# Point mutations in a nanobody modelled against ClpS

The nanobody in this series covered a largely helical surface of ClpS, the ATP-dependent Clp protease adapter protein from Actinomycetes. On this surface, aromatic and small nonpolar side chains lay alongside serines, arginines and glutamates.

Target sequence: MTAESAPGTRSQAQVLERPQTTRRWCTVVHDDPVNTMSYVTWVFRSYFGFSKAVARARMLEVHTRGRAVVSRGARERMEVDVAAMHSYGLRATLEPLGADGEPGSDPAGAGA

Starting nanobody: EVQLVESGGGVVQPGGSLRLSCAASGFTGRDFWMYWYRQAAGIERELIASINDEGITNYVDSVKGRFTISRDNSENTMYLQMNSLRAEDTGLYYCAAIDMGLGGRDYRLYWGQGTLVTVSS

Folding the sequences together gives this model.
Amino acid sequence: MTAESAPGTRSQAQVLERPQTTRRWCTVVHDDPVNTMSYVTWVFRSYFGFSKAVARARMLEVHTRGRAVVSRGARERMEVDVAAMHSYGLRATLEPLGADGEPGSDPAGAGA
Amino acid sequence: EVQLVESGGGVVQPGGSLRLSCAASGFTGRDFWMYWYRQAAGIERELIASINDEGITNYVDSVKGRFTISRDNSENTMYLQMNSLRAEDTGLYYCAAIDMGLGGRDYRLYWGQGTLVTVSS
Repeated sequence: MTAESAPGTRSQAQVLERPQTTRRWCTVVHDDPVNTMSYVTWVFRSYFGFSKAVARARMLEVHTRGRAVVSRGARERMEVDVAAMHSYGLRATLEPLGADGEPGSDPAGAGA
Repeated sequence: EVQLVESGGGVVQPGGSLRLSCAASGFTGRDFWMYWYRQAAGIERELIASINDEGITNYVDSVKGRFTISRDNSENTMYLQMNSLRAEDTGLYYCAAIDMGLGGRDYRLYWGQGTLVTVSS
């Protein structure tokens, strides 16, 4: 969560010396029968700024494994990335990362 | 420097309407995408609507058909028209943006300070 300053009361700048305990999230793009491989590759290049090779690799992961993680980070930023994928007509979900840093590896009670 | 300034919040009865505005400045070009977030008391801030630089919109289900996001690129201003307001729409509404003109180099989501919307009888 982005910290916001209170006017004139005290410094709201937080020194990053404390461990971050906020759960990390990711954006997962899912395969679909409508969108072409070239379109998906173009979306990954256009939105995420991936190189041609990286974008194609992620697209192939979607195609061959049914899904791929395309970004990881704070929940609010991943909500933005999911909304962006939807605006391009792709199927995407917001998923919490498990203990191993991968989605779906620790499904204990976590909601989407 | 990037600045986002929200306005238009207030008190309204259930079934009423409000229009929120977010004026953006300090971006390097026109390639920035804009978002509305909502935070009710005791709940995590949630994304509710988005609009990209080409006018493509997206909404969460709870606001579809009631809220309309729009933007005026000549004024660098985004709007949220909120109709058929309900008590559960009460909360702080935040404007947010990303600068797509910097590509993958700008990982920061920029935030406004929020405008309060209260829906009460």

All structures and outcomes described here were computed, and none rests on a binding measurement. Residues are numbered sequentially along each chain, not by an antibody scheme. Each variant carried one nanobody mutation and was compared with the reference, the best design up to that point. The first reference was the starting nanobody, which could not be placed reliably on ClpS.

## 1. Ser50Met

Ser50Met replaced a small polar CDR2 residue, whose contacts were undefined, with a longer nonpolar one. The modelled interaction was essentially unchanged, and the reference was kept. Met50 only grazed target Ala84 and Ser87, perhaps too lightly to matter.

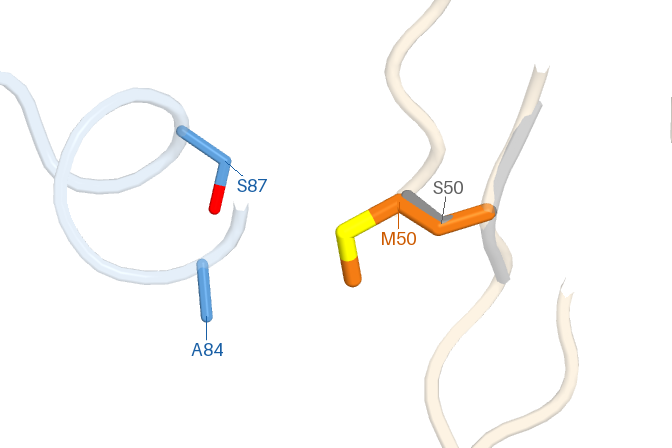
Ser50Met is shown with the old side chain in gray, the new one in orange, and target Ala84 and Ser87 in blue. Only one of the repeated predictions is pictured each time, with dashes for its possible hydrogen bonds; the discussion ignores those that don't recur across predictions.

## 2. Tyr35Gln

In CDR1, Tyr35Gln exchanged an aromatic ring with no assignable partner for a flexible amide. The modelled interaction became weaker. The binding position remained uncertain, so contacts could not explain the loss.

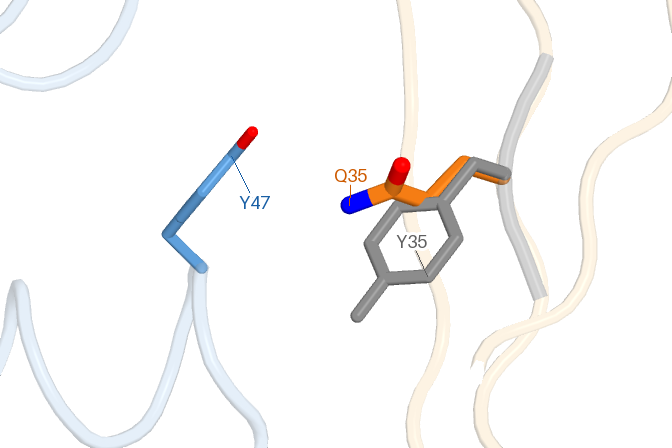
Tyr35Gln is shown with target Tyr47.

## 3. Trp33Ile

Trp33Ile put a branched aliphatic side chain in place of the CDR1 indole, whose contacts were also unknown. This weakened the predicted interaction. No reliable placement emerged, although the loss of a broad packing surface was one possible cause.

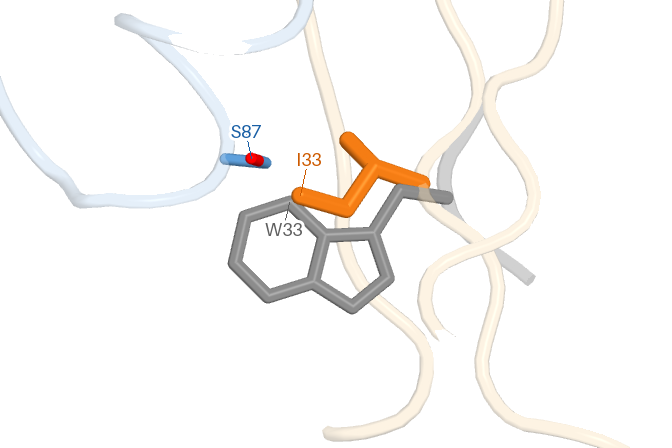
Trp33Ile is drawn with target Ser87.

## 4. Trp33Ser

Trp33Ser reduced the same tryptophan, still without defined partners, to a small hydroxyl side chain. The modelled interaction was weaker than that of the reference. The complex stayed unresolved, but serine, like isoleucine, offered less surface than the indole.

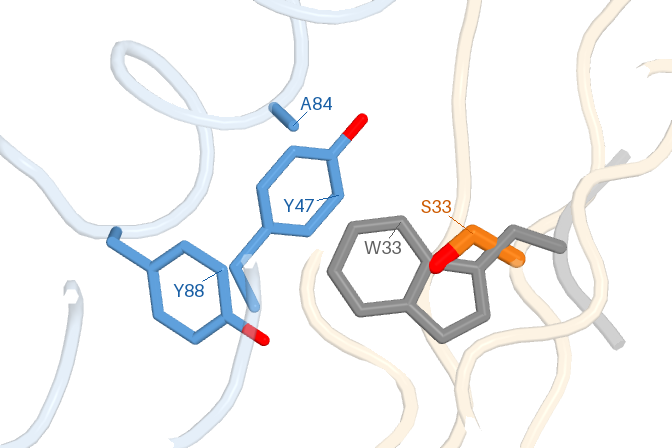
Trp33Ser appears with target Tyr47, Ala84 and Tyr88.

## 5. Leu109Phe

Leu109Phe enlarged a CDR3 leucine of undetermined contacts into an aromatic residue. A weaker modelled interaction resulted. The variant had no dependable orientation, but the outcome suggested that nonpolar character alone was not enough here.

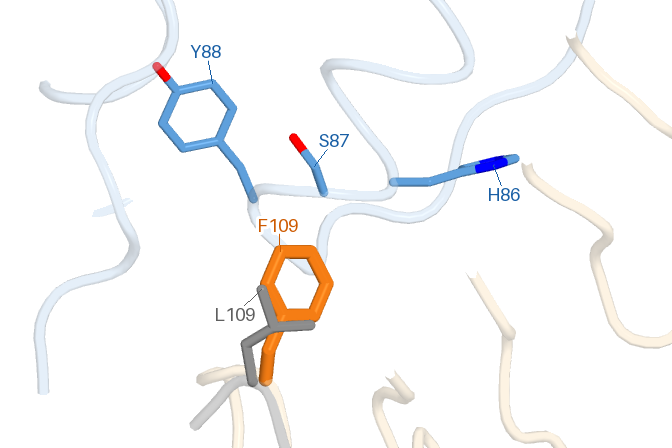
Leu109Phe is shown with target His86, Ser87 and Tyr88.

## 6. Tyr107Arg

Tyr107Arg replaced a CDR3 tyrosine, which had no established contacts, with a long, positively charged residue. The modelled interaction became much stronger, and this variant became the reference.

The nanobody now took up a well-defined position, with Arg107 hydrogen-bonded to the backbone of target Ser46 and Tyr47. Carbonyl oxygens near the end of a helix often lack partners within it, and arginine offers several donors on a flexible stem. That match probably anchored CDR3.

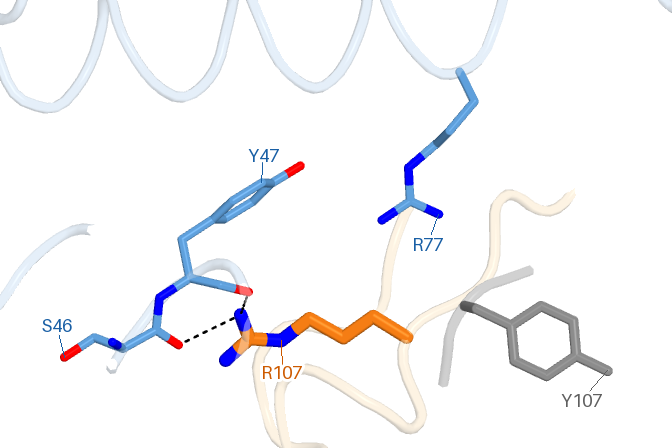
Tyr107Arg is shown with target Ser46, Tyr47 and Arg77.

## 7. Ser50Lys

Ser50Lys, made with Arg107 in place, altered a serine that lightly brushed target Ala83. The predicted interaction was much weaker, and the nanobody lost its defined placement. Since the similarly long methionine had been tolerated, charge was a likelier cause than length, although methionine was tested in a different reference.

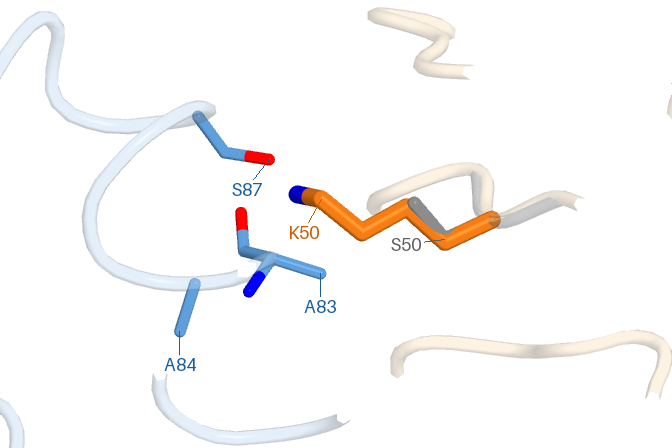
Ser50Lys is drawn with target Ala83, Ala84 and Ser87.

## 8. Asn52Tyr

Asn52Tyr introduced a ring at a CDR2 position that made only glancing contact with target Ser87. The modelled interaction weakened sharply. No reliable complex remained, possibly because tyrosine needed more room than this site allowed.

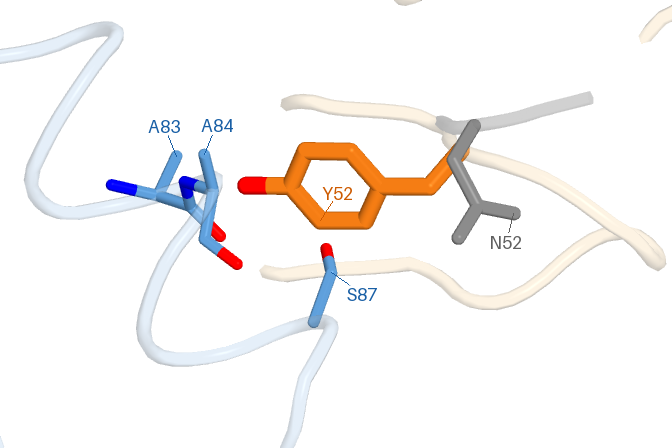
Asn52Tyr appears with target Ala83, Ala84 and Ser87.

## 9. Met100Phe

Met100Phe changed a CDR3 methionine that rested against target Tyr47. The result was a much weaker modelled interaction. Phe100 still lay against that tyrosine, but the nanobody shifted. A rigid ring may have forced an adjustment that flexible methionine did not require.

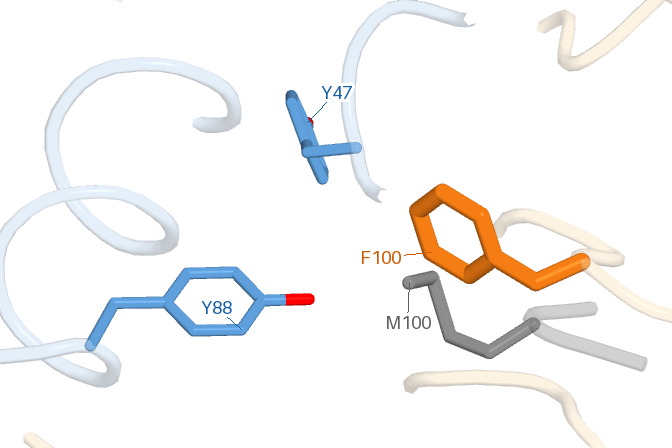
Met100Phe is shown with target Tyr47 and Tyr88.

## 10. Trp33Phe

Trp33Phe put a smaller ring in place of the indole, which now lay against target Ala84 and Tyr88. The predicted interaction became far weaker.

Phe33 kept both partners, and nanobody Asn52 settled against target Ser87. However, the backbone of nanobody Leu47 lost its hydrogen bond to target Glu79. The full bulk of tryptophan may have been needed to keep the wider interface aligned.

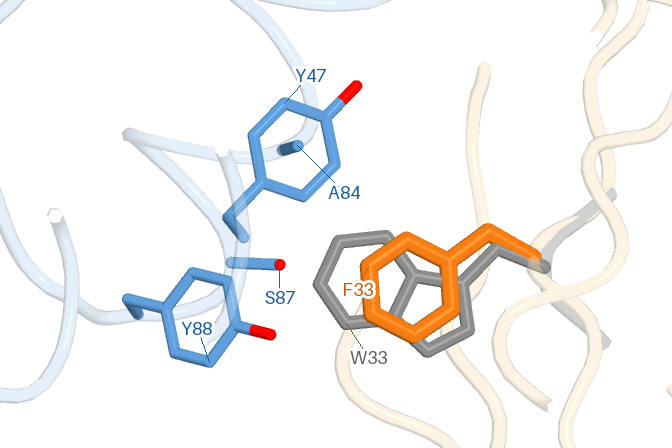
Trp33Phe is drawn with target Tyr47, Ala84, Ser87 and Tyr88.

## 11. Tyr35Gln

Tyr35Gln was next made in the Arg107 reference, where the tyrosine packed against target Val80. The modelled interaction weakened greatly, and the binding position became uncertain. A polar amide was probably a poor substitute for a ring covering a nonpolar valine.

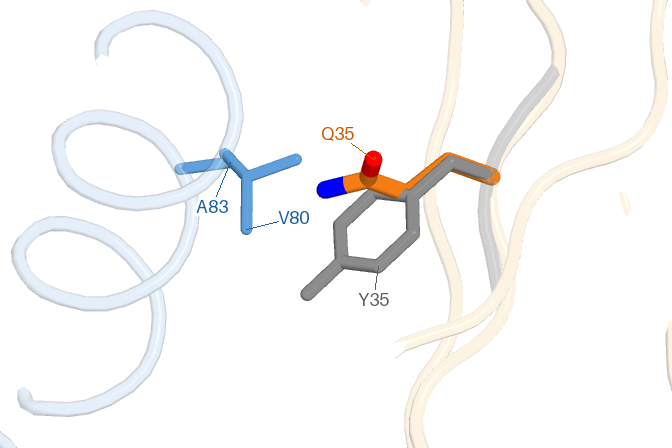
Tyr35Gln appears with target Val80 and Ala83.

## 12. Gly29Phe

Gly29Phe added an aromatic side chain at a CDR1 position with no consistent target contact. The modelled interaction grew stronger, and the mutation joined Arg107 in the reference.

Phe29 made no lasting contact with ClpS either, but the nanobody shifted and its Asn58 gained a hydrogen bond to the backbone of target Ala83. The benefit therefore appeared indirect. Many antibody domains tuck a phenylalanine beneath CDR1 at this position, and it may have steadied the loop here.

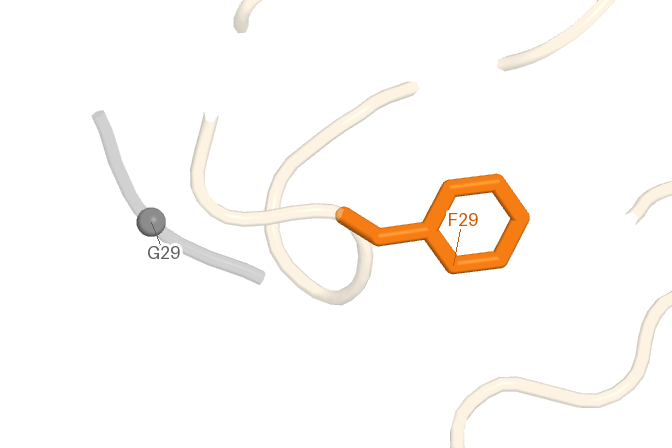
Gly29Phe is shown with no target residue close enough to be drawn.

## 13. Leu109Glu

Leu109Glu placed a negative charge where leucine leaned on target Val80. The modelled interaction was far weaker, and the nanobody could no longer be positioned reliably. Burying a carboxylate against valine would be costly, and nearby target Arg77 apparently did not compensate.

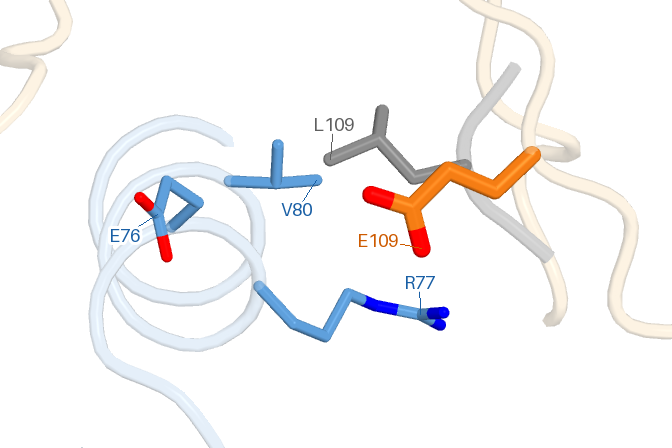
Leu109Glu is shown with target Glu76, Arg77 and Val80.

## 14. Leu109Asp

Leu109Asp put a shorter acid at the same contact with target Val80. This greatly weakened the predicted interaction and left the complex poorly defined. As with glutamate, lost nonpolar packing was a likely cause, perhaps compounded by repulsion from target Glu76.

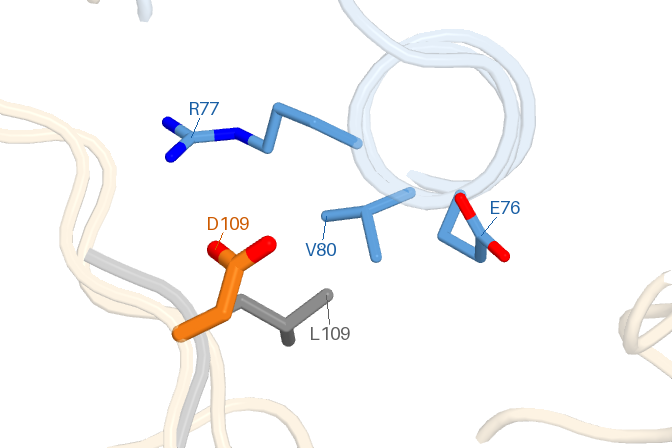
Leu109Asp is drawn with target Glu76, Arg77 and Val80.

## 15. Trp33Tyr

Trp33Tyr substituted a phenol for the indole, which in this reference spanned target Tyr47, Ala84 and Tyr88. A much weaker modelled interaction followed, with no dependable placement. Together with the isoleucine, serine and phenylalanine variants, this pointed to a need for the size and shape of tryptophan.

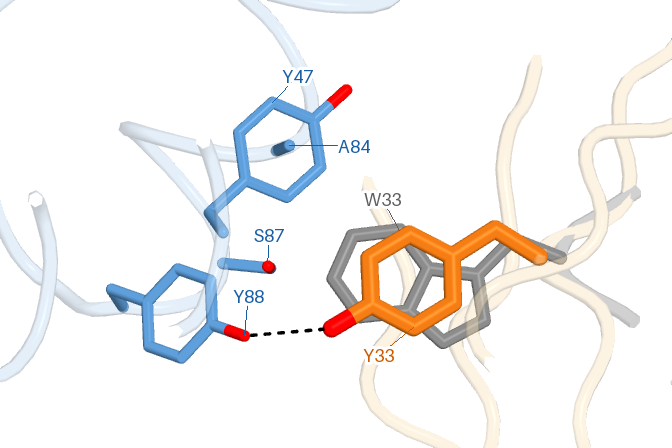
Trp33Tyr appears with target Tyr47, Ala84, Ser87 and Tyr88.

## 16. Gly104Pro

Gly104Pro changed a CDR3 glycine that skimmed target Tyr47, Phe48 and Gly49. The modelled interaction strengthened, and the mutation was carried forward with Phe29 and Arg107.

Pro104 packed against those same residues, where the target helix gave way to a loop. Its ring supplied nonpolar surface that glycine lacked, and its restricted backbone may also have lowered the cost of ordering CDR3.

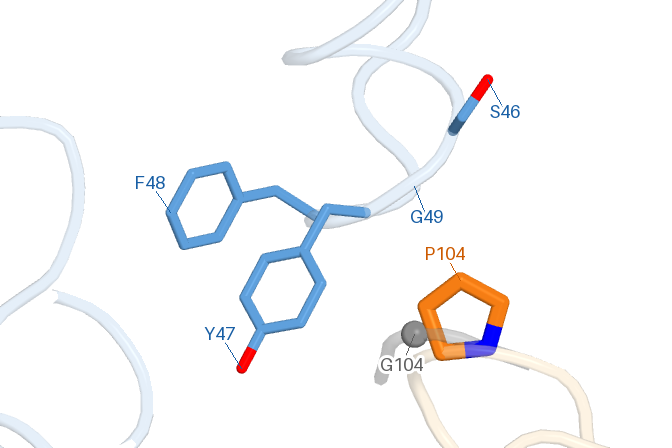
Gly104Pro is shown with target Ser46, Tyr47, Phe48 and Gly49.

## 17. Leu109Arg

Leu109Arg introduced a positive charge in place of the leucine, which still sat against target Val80. The predicted interaction weakened markedly, and no clear binding position survived. With both charges and a larger ring all disfavored, this site seemed to prefer a medium-sized aliphatic side chain.

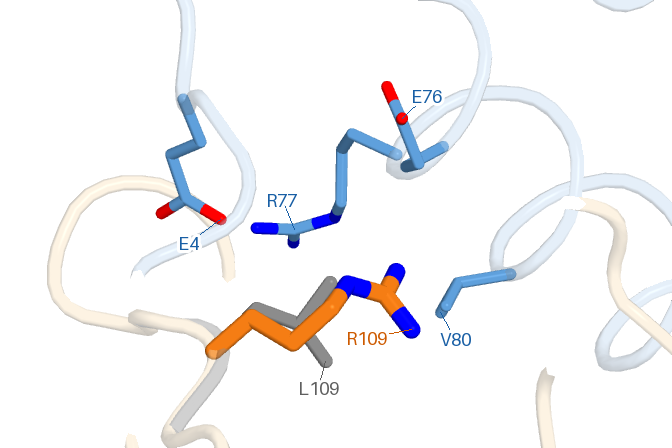
Leu109Arg is drawn with target Glu4, Glu76, Arg77 and Val80.

## 18. Tyr35Thr

Tyr35Thr shortened the CDR1 side chain that covered target Val80. The modelled interaction became much weaker.

Thr35 made no persistent target contact, and the nanobody moved. Its Asn58 came to rest against target His86 but lost a hydrogen bond to target Ser87. Like glutamine, threonine probably could not replace the broad, far-reaching ring.

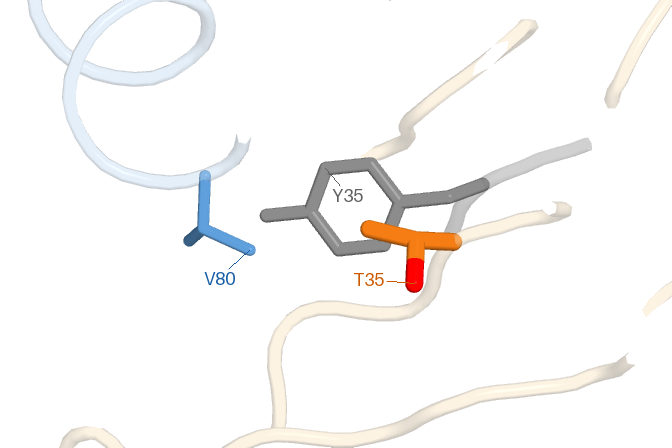
Tyr35Thr appears with target Val80.

## The resulting design and its interface

The best design overall was variant 16, which combined Gly29Phe, Gly104Pro and Tyr107Arg. Its modelled interaction was much stronger than that of the starting nanobody, and its interface was predicted with confidence.

Final sequence: EVQLVESGGGVVQPGGSLRLSCAASGFTFRDFWMYWYRQAAGIERELIASINDEGITNYVDSVKGRFTISRDNSENTMYLQMNSLRAEDTGLYYCAAIDMGLGPRDRRLYWGQGTLVTVSS

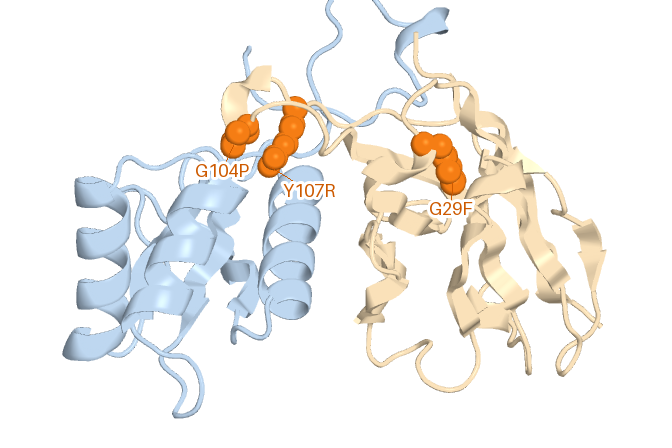
The whole final complex is shown with ClpS in pale blue, the nanobody in pale orange, and side chains that differ from the start as orange spheres.

Several untested nanobody residues contributed to this interface. In the framework, Glu44 formed a salt bridge with target Arg75, while the backbones of Arg45 and Leu47 hydrogen-bonded to target Arg75 and Glu79, respectively. Nanobody Tyr37 and Trp111 lay against target Glu76, with Tyr37 also bonding to its backbone. In the nanobody loops, Ile56 met target Ser87, and Ile98 met target Arg77 and Val80.

The predictions favored a binder that covered the helical surface with closely fitted side chains: tryptophan at 33 over target Tyr47, Ala84 and Tyr88, tyrosine at 35 and leucine at 109 over target Val80, and flexible methionine at 100 against target Tyr47. At the helix end, they favored arginine at 107 to bond with the backbone of target Tyr47, and proline at 104 for packing. They also favored phenylalanine at 29, probably as support for CDR1. The changes to avoid, by the same predictions, were smaller residues at 33 or 35, either charge at 109, lysine at 50, and aromatic rings at 52, 100 or 109.